A nanobody against a stress-response A/B barrel protein

The surface this nanobody covers on its target, a stress-response A/B barrel domain-containing protein, is made of two helices, a beta strand and the loop that joins the first helix to that strand.

Target: MIRHIVFFTVPEENRDAVRKGLSGLTAIPHALKLEIGENVKKDQWGNSVDFIVYGEFENEAALAAYKADPAYDLSTRTVKPLRETRVAADFNSDTAVKAPIR

Starting nanobody: QVQLVESGGALVQPGGSLRLSCAASGFTFSTASLRWYRQAPGKEREWVAAIYRIFDATTYEDSVKGRFTISRDDARNTVYLQMNSLKPEDTAVYYCAATLAYVTGRRISSDGKGHWGQGTQVTVSS

Folding the sequences together gives this model.
Amino acid sequence: MIRHIVFFTVPEENRDAVRKGLSGLTAIPHALKLEIGENVKKDQWGNSVDFIVYGEFENEAALAAYKADPAYDLSTRTVKPLRETRVAADFNSDTAVKAPIR
Amino acid sequence: QVQLVESGGALVQPGGSLRLSCAASGFTFSTASLRWYRQAPGKEREWVAAIYRIFDATTYEDSVKGRFTISRDDARNTVYLQMNSLKPEDTAVYYCAATLAYVTGRRISSDGKGHWGQGTQVTVSS
């Protein structure tokens, strides 16, 4: 399973528009789970992220299909001029170090 | 229960027009993303058109741009595909699909798996 994580920083005046643009990602099939969240900002170590996109994909092919979807392009075109930074990471949960299952 | 029912498929001559309808029930129509797909004999299902309320936008596969128009009627919970200047290569079973979004307070999520209708046959031939 691929875990897809994207962080955004967004100027306050653009926050509503970015929220709307990111919510359009929920129109895309191919994800087992897709969530758009706002950072609760309780961490004390330089916690500047405003929005989080979290997705779970069965495999890399599903993630690629998600990114190739027309709604992904529409969301990107809407958000890019309005956000400051975007940081993304993908990892395979099958090869991740995990806590024991309880 | 989510239901999507396509109708309007027919036999039509090249250059002709058809309007496909997809009646939806069992979900909040106004927030769903609605799409048309098609599958020609011996080929994989391909995306044709989509309508996104969140973006106030429609998108089309290149081969149908300018000929096909997707639209929606929220009062009737129906999505349409107006097909003009039909060509033999448009022959396919046409499927309506919806992707549902769930809003819980500050969180917006989807299960990512589409919901599909049964399809309606469009045949373009002399």
């Amino acid at each position: 399973m691929i875990r897809h994580i994207v962080f955004f920083t967004v100027p306050e005046e653009n926050r509503d528009a970015v929220r709307k643009g990111l919510s359009g990602l929920t129109a895309i099939p191919h994800a087992l789970k897709l969530e758009i969240g706002e950072n609760v900002k309780k961490d004390q170590w330089g916690n500047s992220v405003d929005f989080i996109v979290y997705g779970e994909f069965e495999n890399e092919a599903a993630l690629a299909a998600y990114k190739a979807d027309p709604a992904y392009d529409l969301s990107t075109r809407t958000v890019k001029p309005l956000r400051e930074t975007r940081v993304a990471a993908d990892f395979n949960s099958d090869t991740a170090v995990k806590a024991p299952i309880r | 229960q989510v239901q999507l029912v396509e109708s309007g498929g027919a036999l039509v001559q090249p250059g002709g027009s058809l309007r496909l309808s997809c009646a939806a029930s069992g979900f909040t129509f106004s927030t769903a993303s609605l799409r048309w797909y098609r599958q020609a004999p011996g080929k994989e299902r391909e995306w044709v058109a989509a309508i996104y309320r969140i973006f106030d936008a429609t998108t089309y596969e290149d081969s149908v741009k300018g000929r096909f128009t997707i639209s929606r009627d929220d009062a009737r919970n129906t999505v349409y595909l107006q097909m003009n200047s039909l060509k033999p290569e448009d022959t396919a079973v046409y499927y309506c699909a919806a992707t549902l979004a769930y809003v819980t307070g500050r969180r917006i999520s989807s299960d990512g798996k589409g919901h599909w209708g049964q399809g309606t046959q469009v045949t373009v031939s002399s």

All structures and binding outcomes here are computed rather than measured. Residues are numbered sequentially along each chain, not by an antibody scheme.

At the start, the nanobody's CDR1 loop meets target A27 at the end of the first helix, CDR2 lies across both helices, and framework residue W47 rests on target P70. CDR3 follows the strand, where its I108 and S110 form backbone hydrogen bonds with target I36 and L34. Each mutant makes one replacement in the best design so far, and only a predicted improvement is carried forward.

The first mutant is S33->L, at a CDR1 serine that sits against target A27. The predicted effect is a looser hold on the target. The leucine cannot be placed reliably, so crowding by the larger side chain is only a possible explanation.

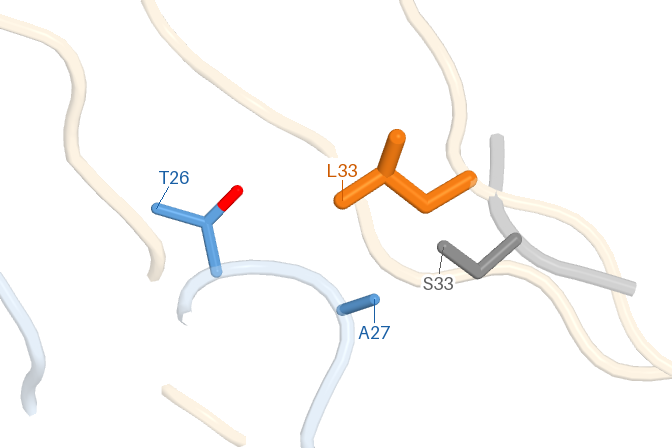
S33->L beside target T26 and A27, with the old side chain in gray, the new one in orange and target residues in blue. Only one of the repeated predictions is pictured each time, with dashes for its possible hydrogen bonds; the text follows the consensus of the predictions, so the two can differ.

Y102->T changes a CDR3 tyrosine that makes no consistent contact with the target. On this prediction, binding would be weaker. The threonine's position is uncertain, and the contacts do not explain the loss.

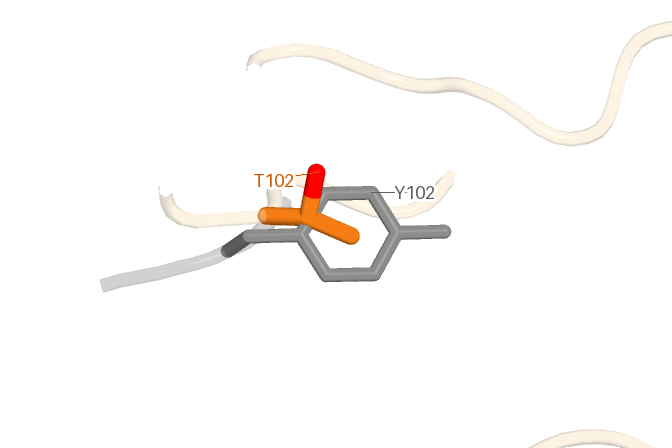
Y102->T, with no target residue near enough to be drawn.

D111->M replaces a CDR3 aspartate that only grazes target A31 and L32. The mutant is expected to bind about as well as the best design so far. Methionine stays just as peripheral, which may be why it adds nothing. Elsewhere, binder G112 moves its backbone hydrogen bond from target H30 to L32, and binder I54 loses touch with target K20.

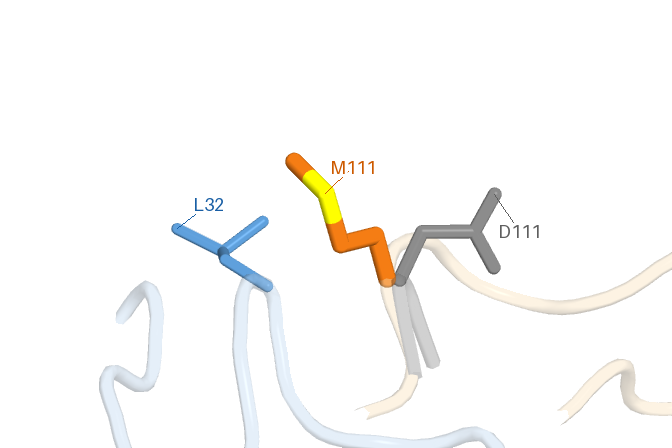
D111->M beside target L32.

K113->Y alters a CDR3 lysine that also skims target A31 and L32. The modelled hold is neither tighter nor looser. Tyrosine settles against target L32, but binder S110 loses its hydrogen bond to the backbone of target T26, so gain and loss may cancel.

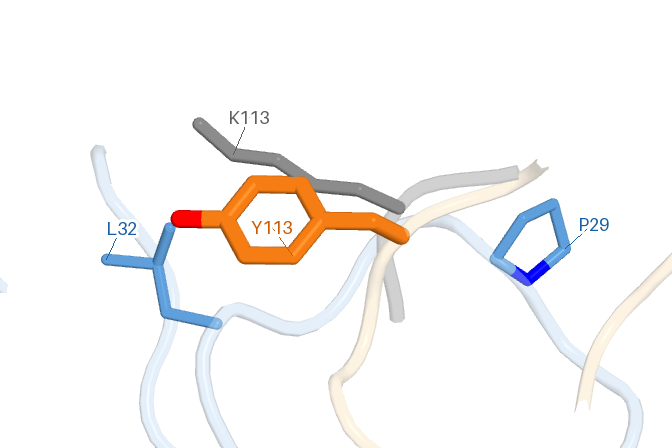
K113->Y near target P29 and L32.

T99->S removes a methyl group from a CDR3 threonine that touches target A27. Predicted binding is essentially no different. The serine has no well-defined placement, but the outcome suggests that the methyl contributes little.

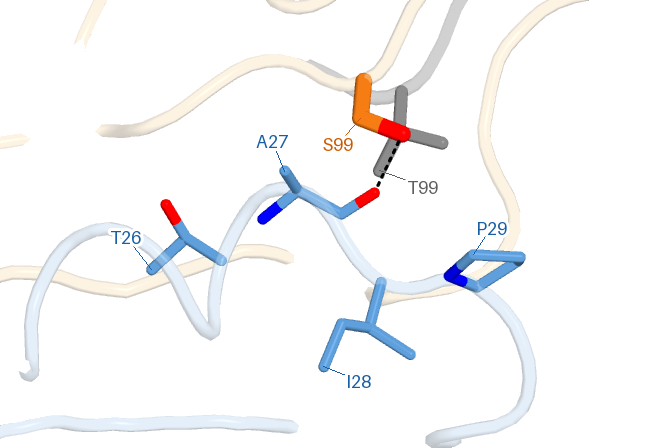
T99->S with target T26, A27, I28 and P29.

G112->M adds a side chain to a CDR3 glycine whose backbone hydrogen bonds to that of target H30. This mutant is computed to be a worse binder than the best design so far. The model leaves the methionine's position unresolved. A long side chain may be hard to accommodate so close to the target's loop.

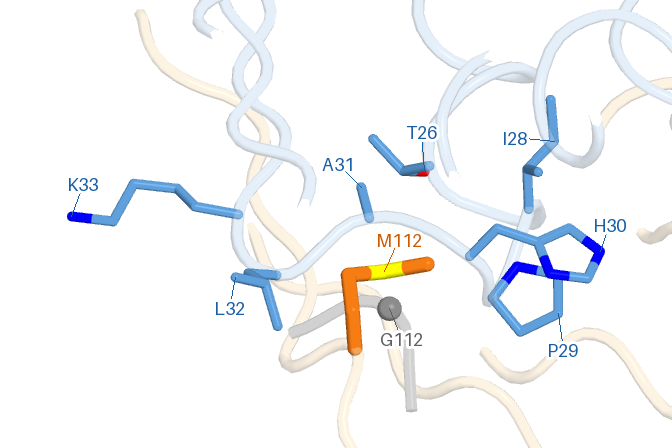
G112->M with target T26 and the stretch from I28 to K33.

S33->T returns to the CDR1 serine lying against target A27. The predicted grip stays about the same. Threonine keeps that contact, although binder I54 no longer meets target K20. Together with the leucine result, this suggests room for an extra methyl but perhaps not much more.

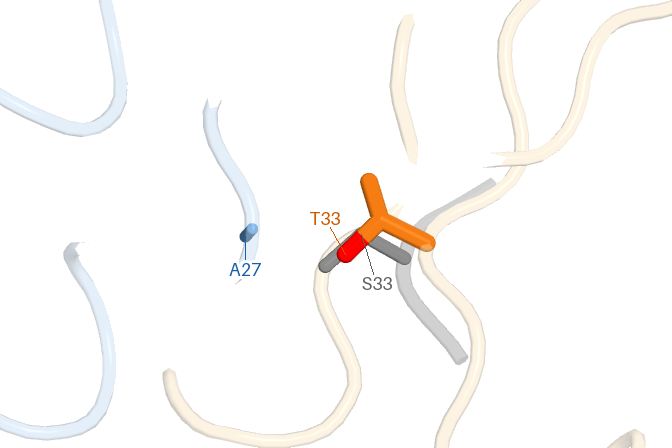
S33->T beside target A27.

R107->T replaces a CDR3 arginine that lies along E35 of the target's strand and forms a salt bridge with it. By the prediction, binding would be stronger, and this mutant becomes the best design so far. Threonine only brushes target E35, I36 and G37, so direct contacts do not account for the gain. One possibility is that a beta-branched residue favors the extended backbone that CDR3 uses to pair with the strand.

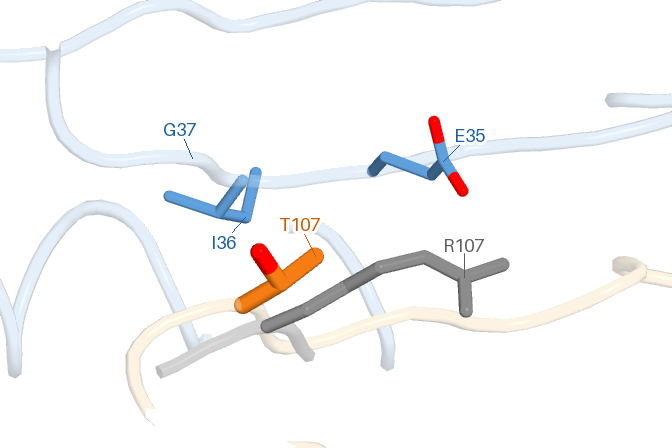
R107->T alongside target E35, I36 and G37.

With T107 in place, I108->F enlarges a CDR3 residue that touches target S23 and pairs with the backbone of target I36. The mutant is predicted to match the best design so far. Phenylalanine keeps both interactions and reaches target R19, which binder R106 now touches too. The backbone pairing may matter more here than extra hydrophobic surface.

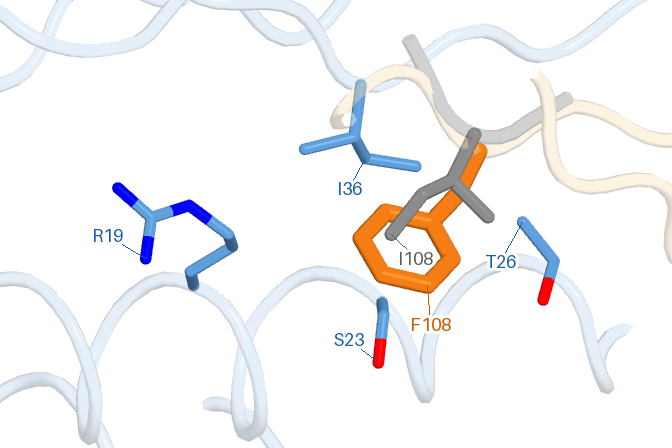
I108->F among target R19, S23, T26 and I36.

S110->N changes a CDR3 serine that nestles against target T26 and hydrogen bonds to the backbones of target T26 and L34. The computed hold neither tightens nor loosens. Asparagine retains all of this and adds a hydrogen bond to the backbone of target I28, which may only repay the cost of taking the amide out of water.

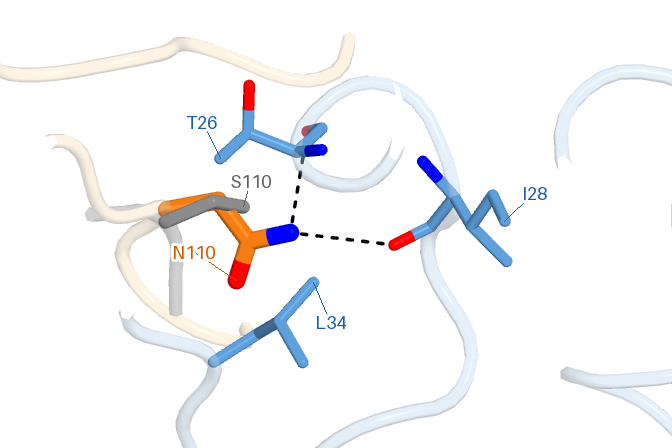
S110->N with target T26, I28 and L34.

S109->R swaps out a CDR3 serine that rests against target E35. In the model, this makes no real difference to binding. Arginine maintains the contact and adds a salt bridge to E35. As at position 107, pairing with this glutamate seems to be worth little, perhaps because water competes for the charges.

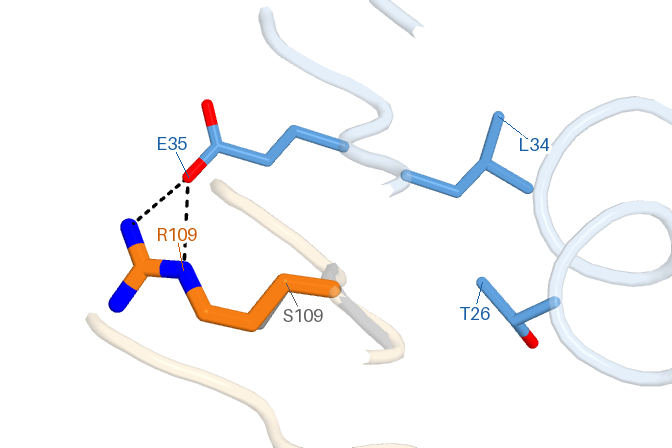
S109->R near target T26, L34 and E35.

R106->G strips the side chain from a CDR3 arginine that touches and forms a salt bridge with target E38, while sitting near the positive charge of target R19. The mutant is expected to be as good a binder as the best design so far. Glycine makes only glancing contact with target I36 and E38. An attraction and a repulsion disappear together, plausibly offsetting each other.

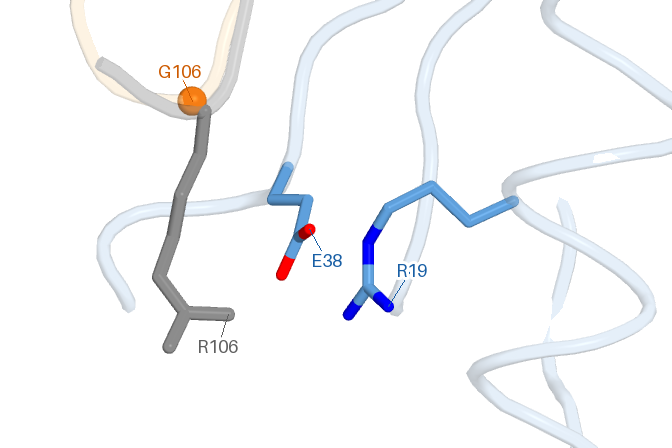
R106->G with target R19 and E38.

G112->N revisits the CDR3 glycine, which in the current design only lightly meets the target's loop from I28 to A31. The predicted hold is about unchanged. Asparagine fits against target A31 and L32. Glycine is apparently not essential, and a shorter, polar side chain may suit this spot better than methionine, though that was tried before T107 was present.

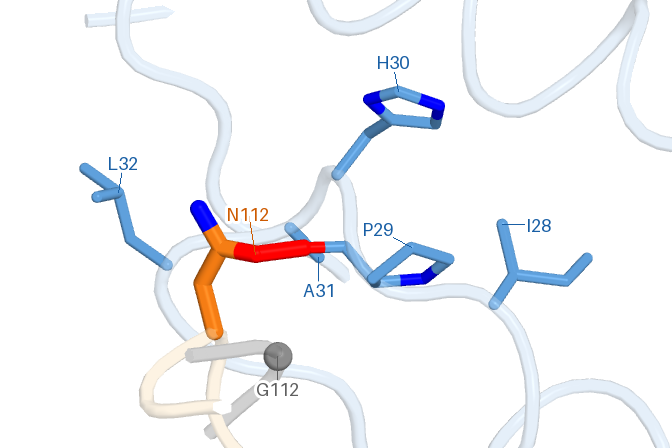
G112->N along target I28 to L32.

F55->L changes a CDR2 phenylalanine that spans both target helices, touching G24, L74 and S75. On this prediction, binding would be stronger, so L55 joins T107 in the best design so far. Leucine keeps target G24 and L74 and gives up S75. Meanwhile, binder D56 gains a salt bridge with target K20, and binder I108 comes against target T26. The smaller hydrophobic side chain may let the nanobody seat more closely.

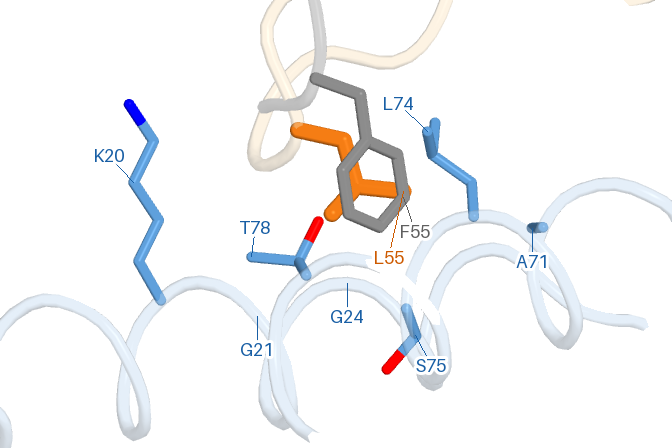
F55->L among target K20, G21, G24, A71, L74, S75 and T78.

R35->K replaces a CDR1 arginine that hydrogen bonds to the backbone of target A27 and forms a salt bridge with target D69. The mutant is predicted to be a far worse binder than the best design so far. Lysine makes both interactions too, so the contacts alone do not explain the drop. Arginine's broad, flat guanidinium group may link the two partners with better geometry than a single amine can.

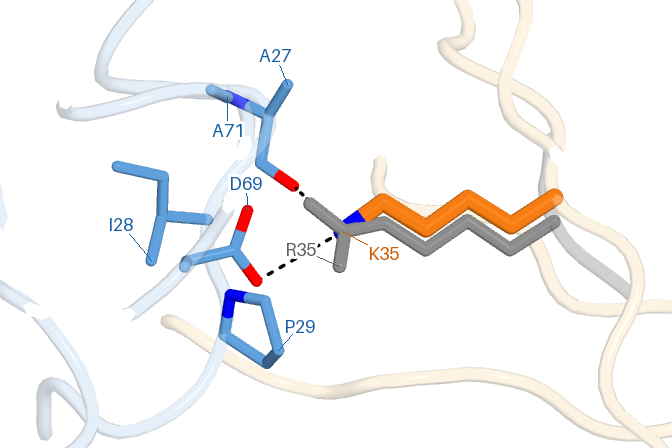
R35->K with target A27, I28, P29, D69 and A71.

Y52->W enlarges a CDR2 tyrosine that lies against A27, A71 and L74 on the target's helices. The modelled hold is far looser. Tryptophan touches the same residues, but binder I54 loses contact with target G24. The bigger ring may prop CDR2 away from the surface.

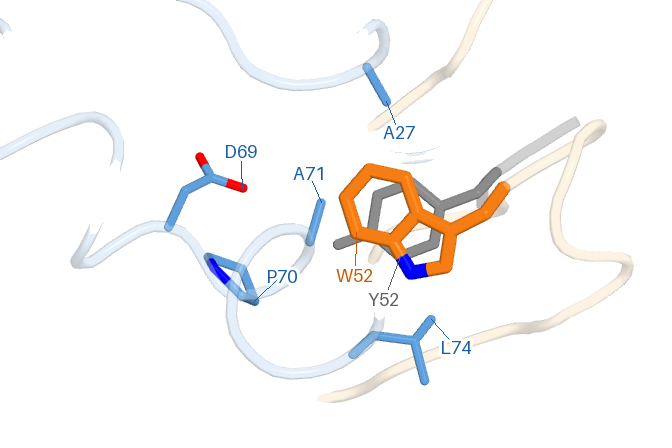
Y52->W with target A27, D69, P70, A71 and L74.

G114->Q gives a side chain to a CDR3 glycine that has no lasting contact with the target. Binding is predicted to become stronger, and the replacement is kept. Glutamine lies against P29 in the target's loop, and probably helps by covering surface that glycine cannot reach.

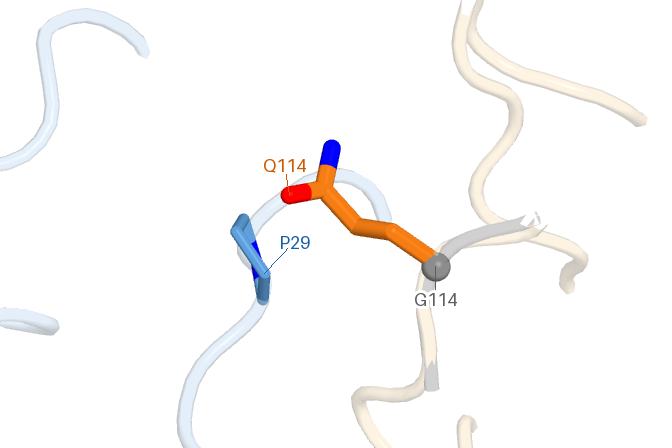
G114->Q beside target P29.

The best design overall is R107->T + F55->L + G114->Q. It is predicted to bind far better than the starting nanobody, and its interface is modelled with confidence.

Final nanobody: QVQLVESGGALVQPGGSLRLSCAASGFTFSTASLRWYRQAPGKEREWVAAIYRILDATTYEDSVKGRFTISRDDARNTVYLQMNSLKPEDTAVYYCAATLAYVTGRTISSDGKQHWGQGTQVTVSS

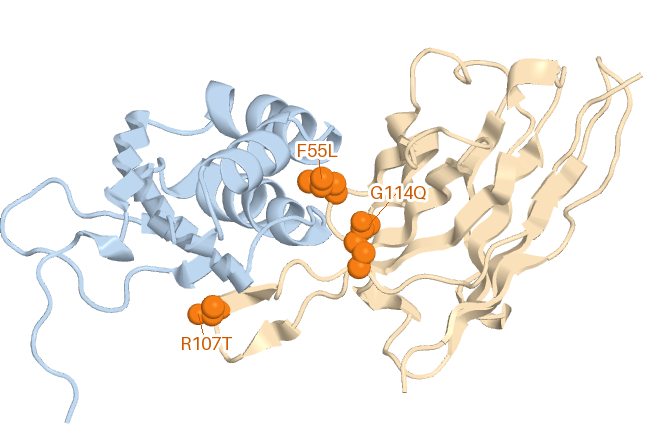
The final complex, with the target in pale blue, the nanobody in pale orange and the side chains that differ from the start as orange spheres.

On the target's helices, the predictions favor a close fit with carefully sized side chains. The binder positions that look most demanding are R35, which links target A27 and D69, and Y52, which covers target A27, A71 and L74. Binder position 33 suits a small residue such as serine or threonine. At 55, leucine is preferred to phenylalanine, with binder I54 lying on the first helix and binder D56 pairing with target K20.

Along the strand, the favored designs keep the backbone hydrogen bonds from binder 108 and 110 to target I36 and L34, with threonine at binder 107. At the target's loop, they use glutamine at binder 114 to reach P29. Side chains at binder 106 and 108 to 111 tolerate the replacements tried, and salt bridges to target E35 bring no evident predicted benefit.

The predictions argue most strongly against lysine at binder 35 and tryptophan at 52, conservative as both look. They also disfavor leucine at 33, methionine at 112 and threonine in place of Y102, even though that tyrosine has no regular contact with the target.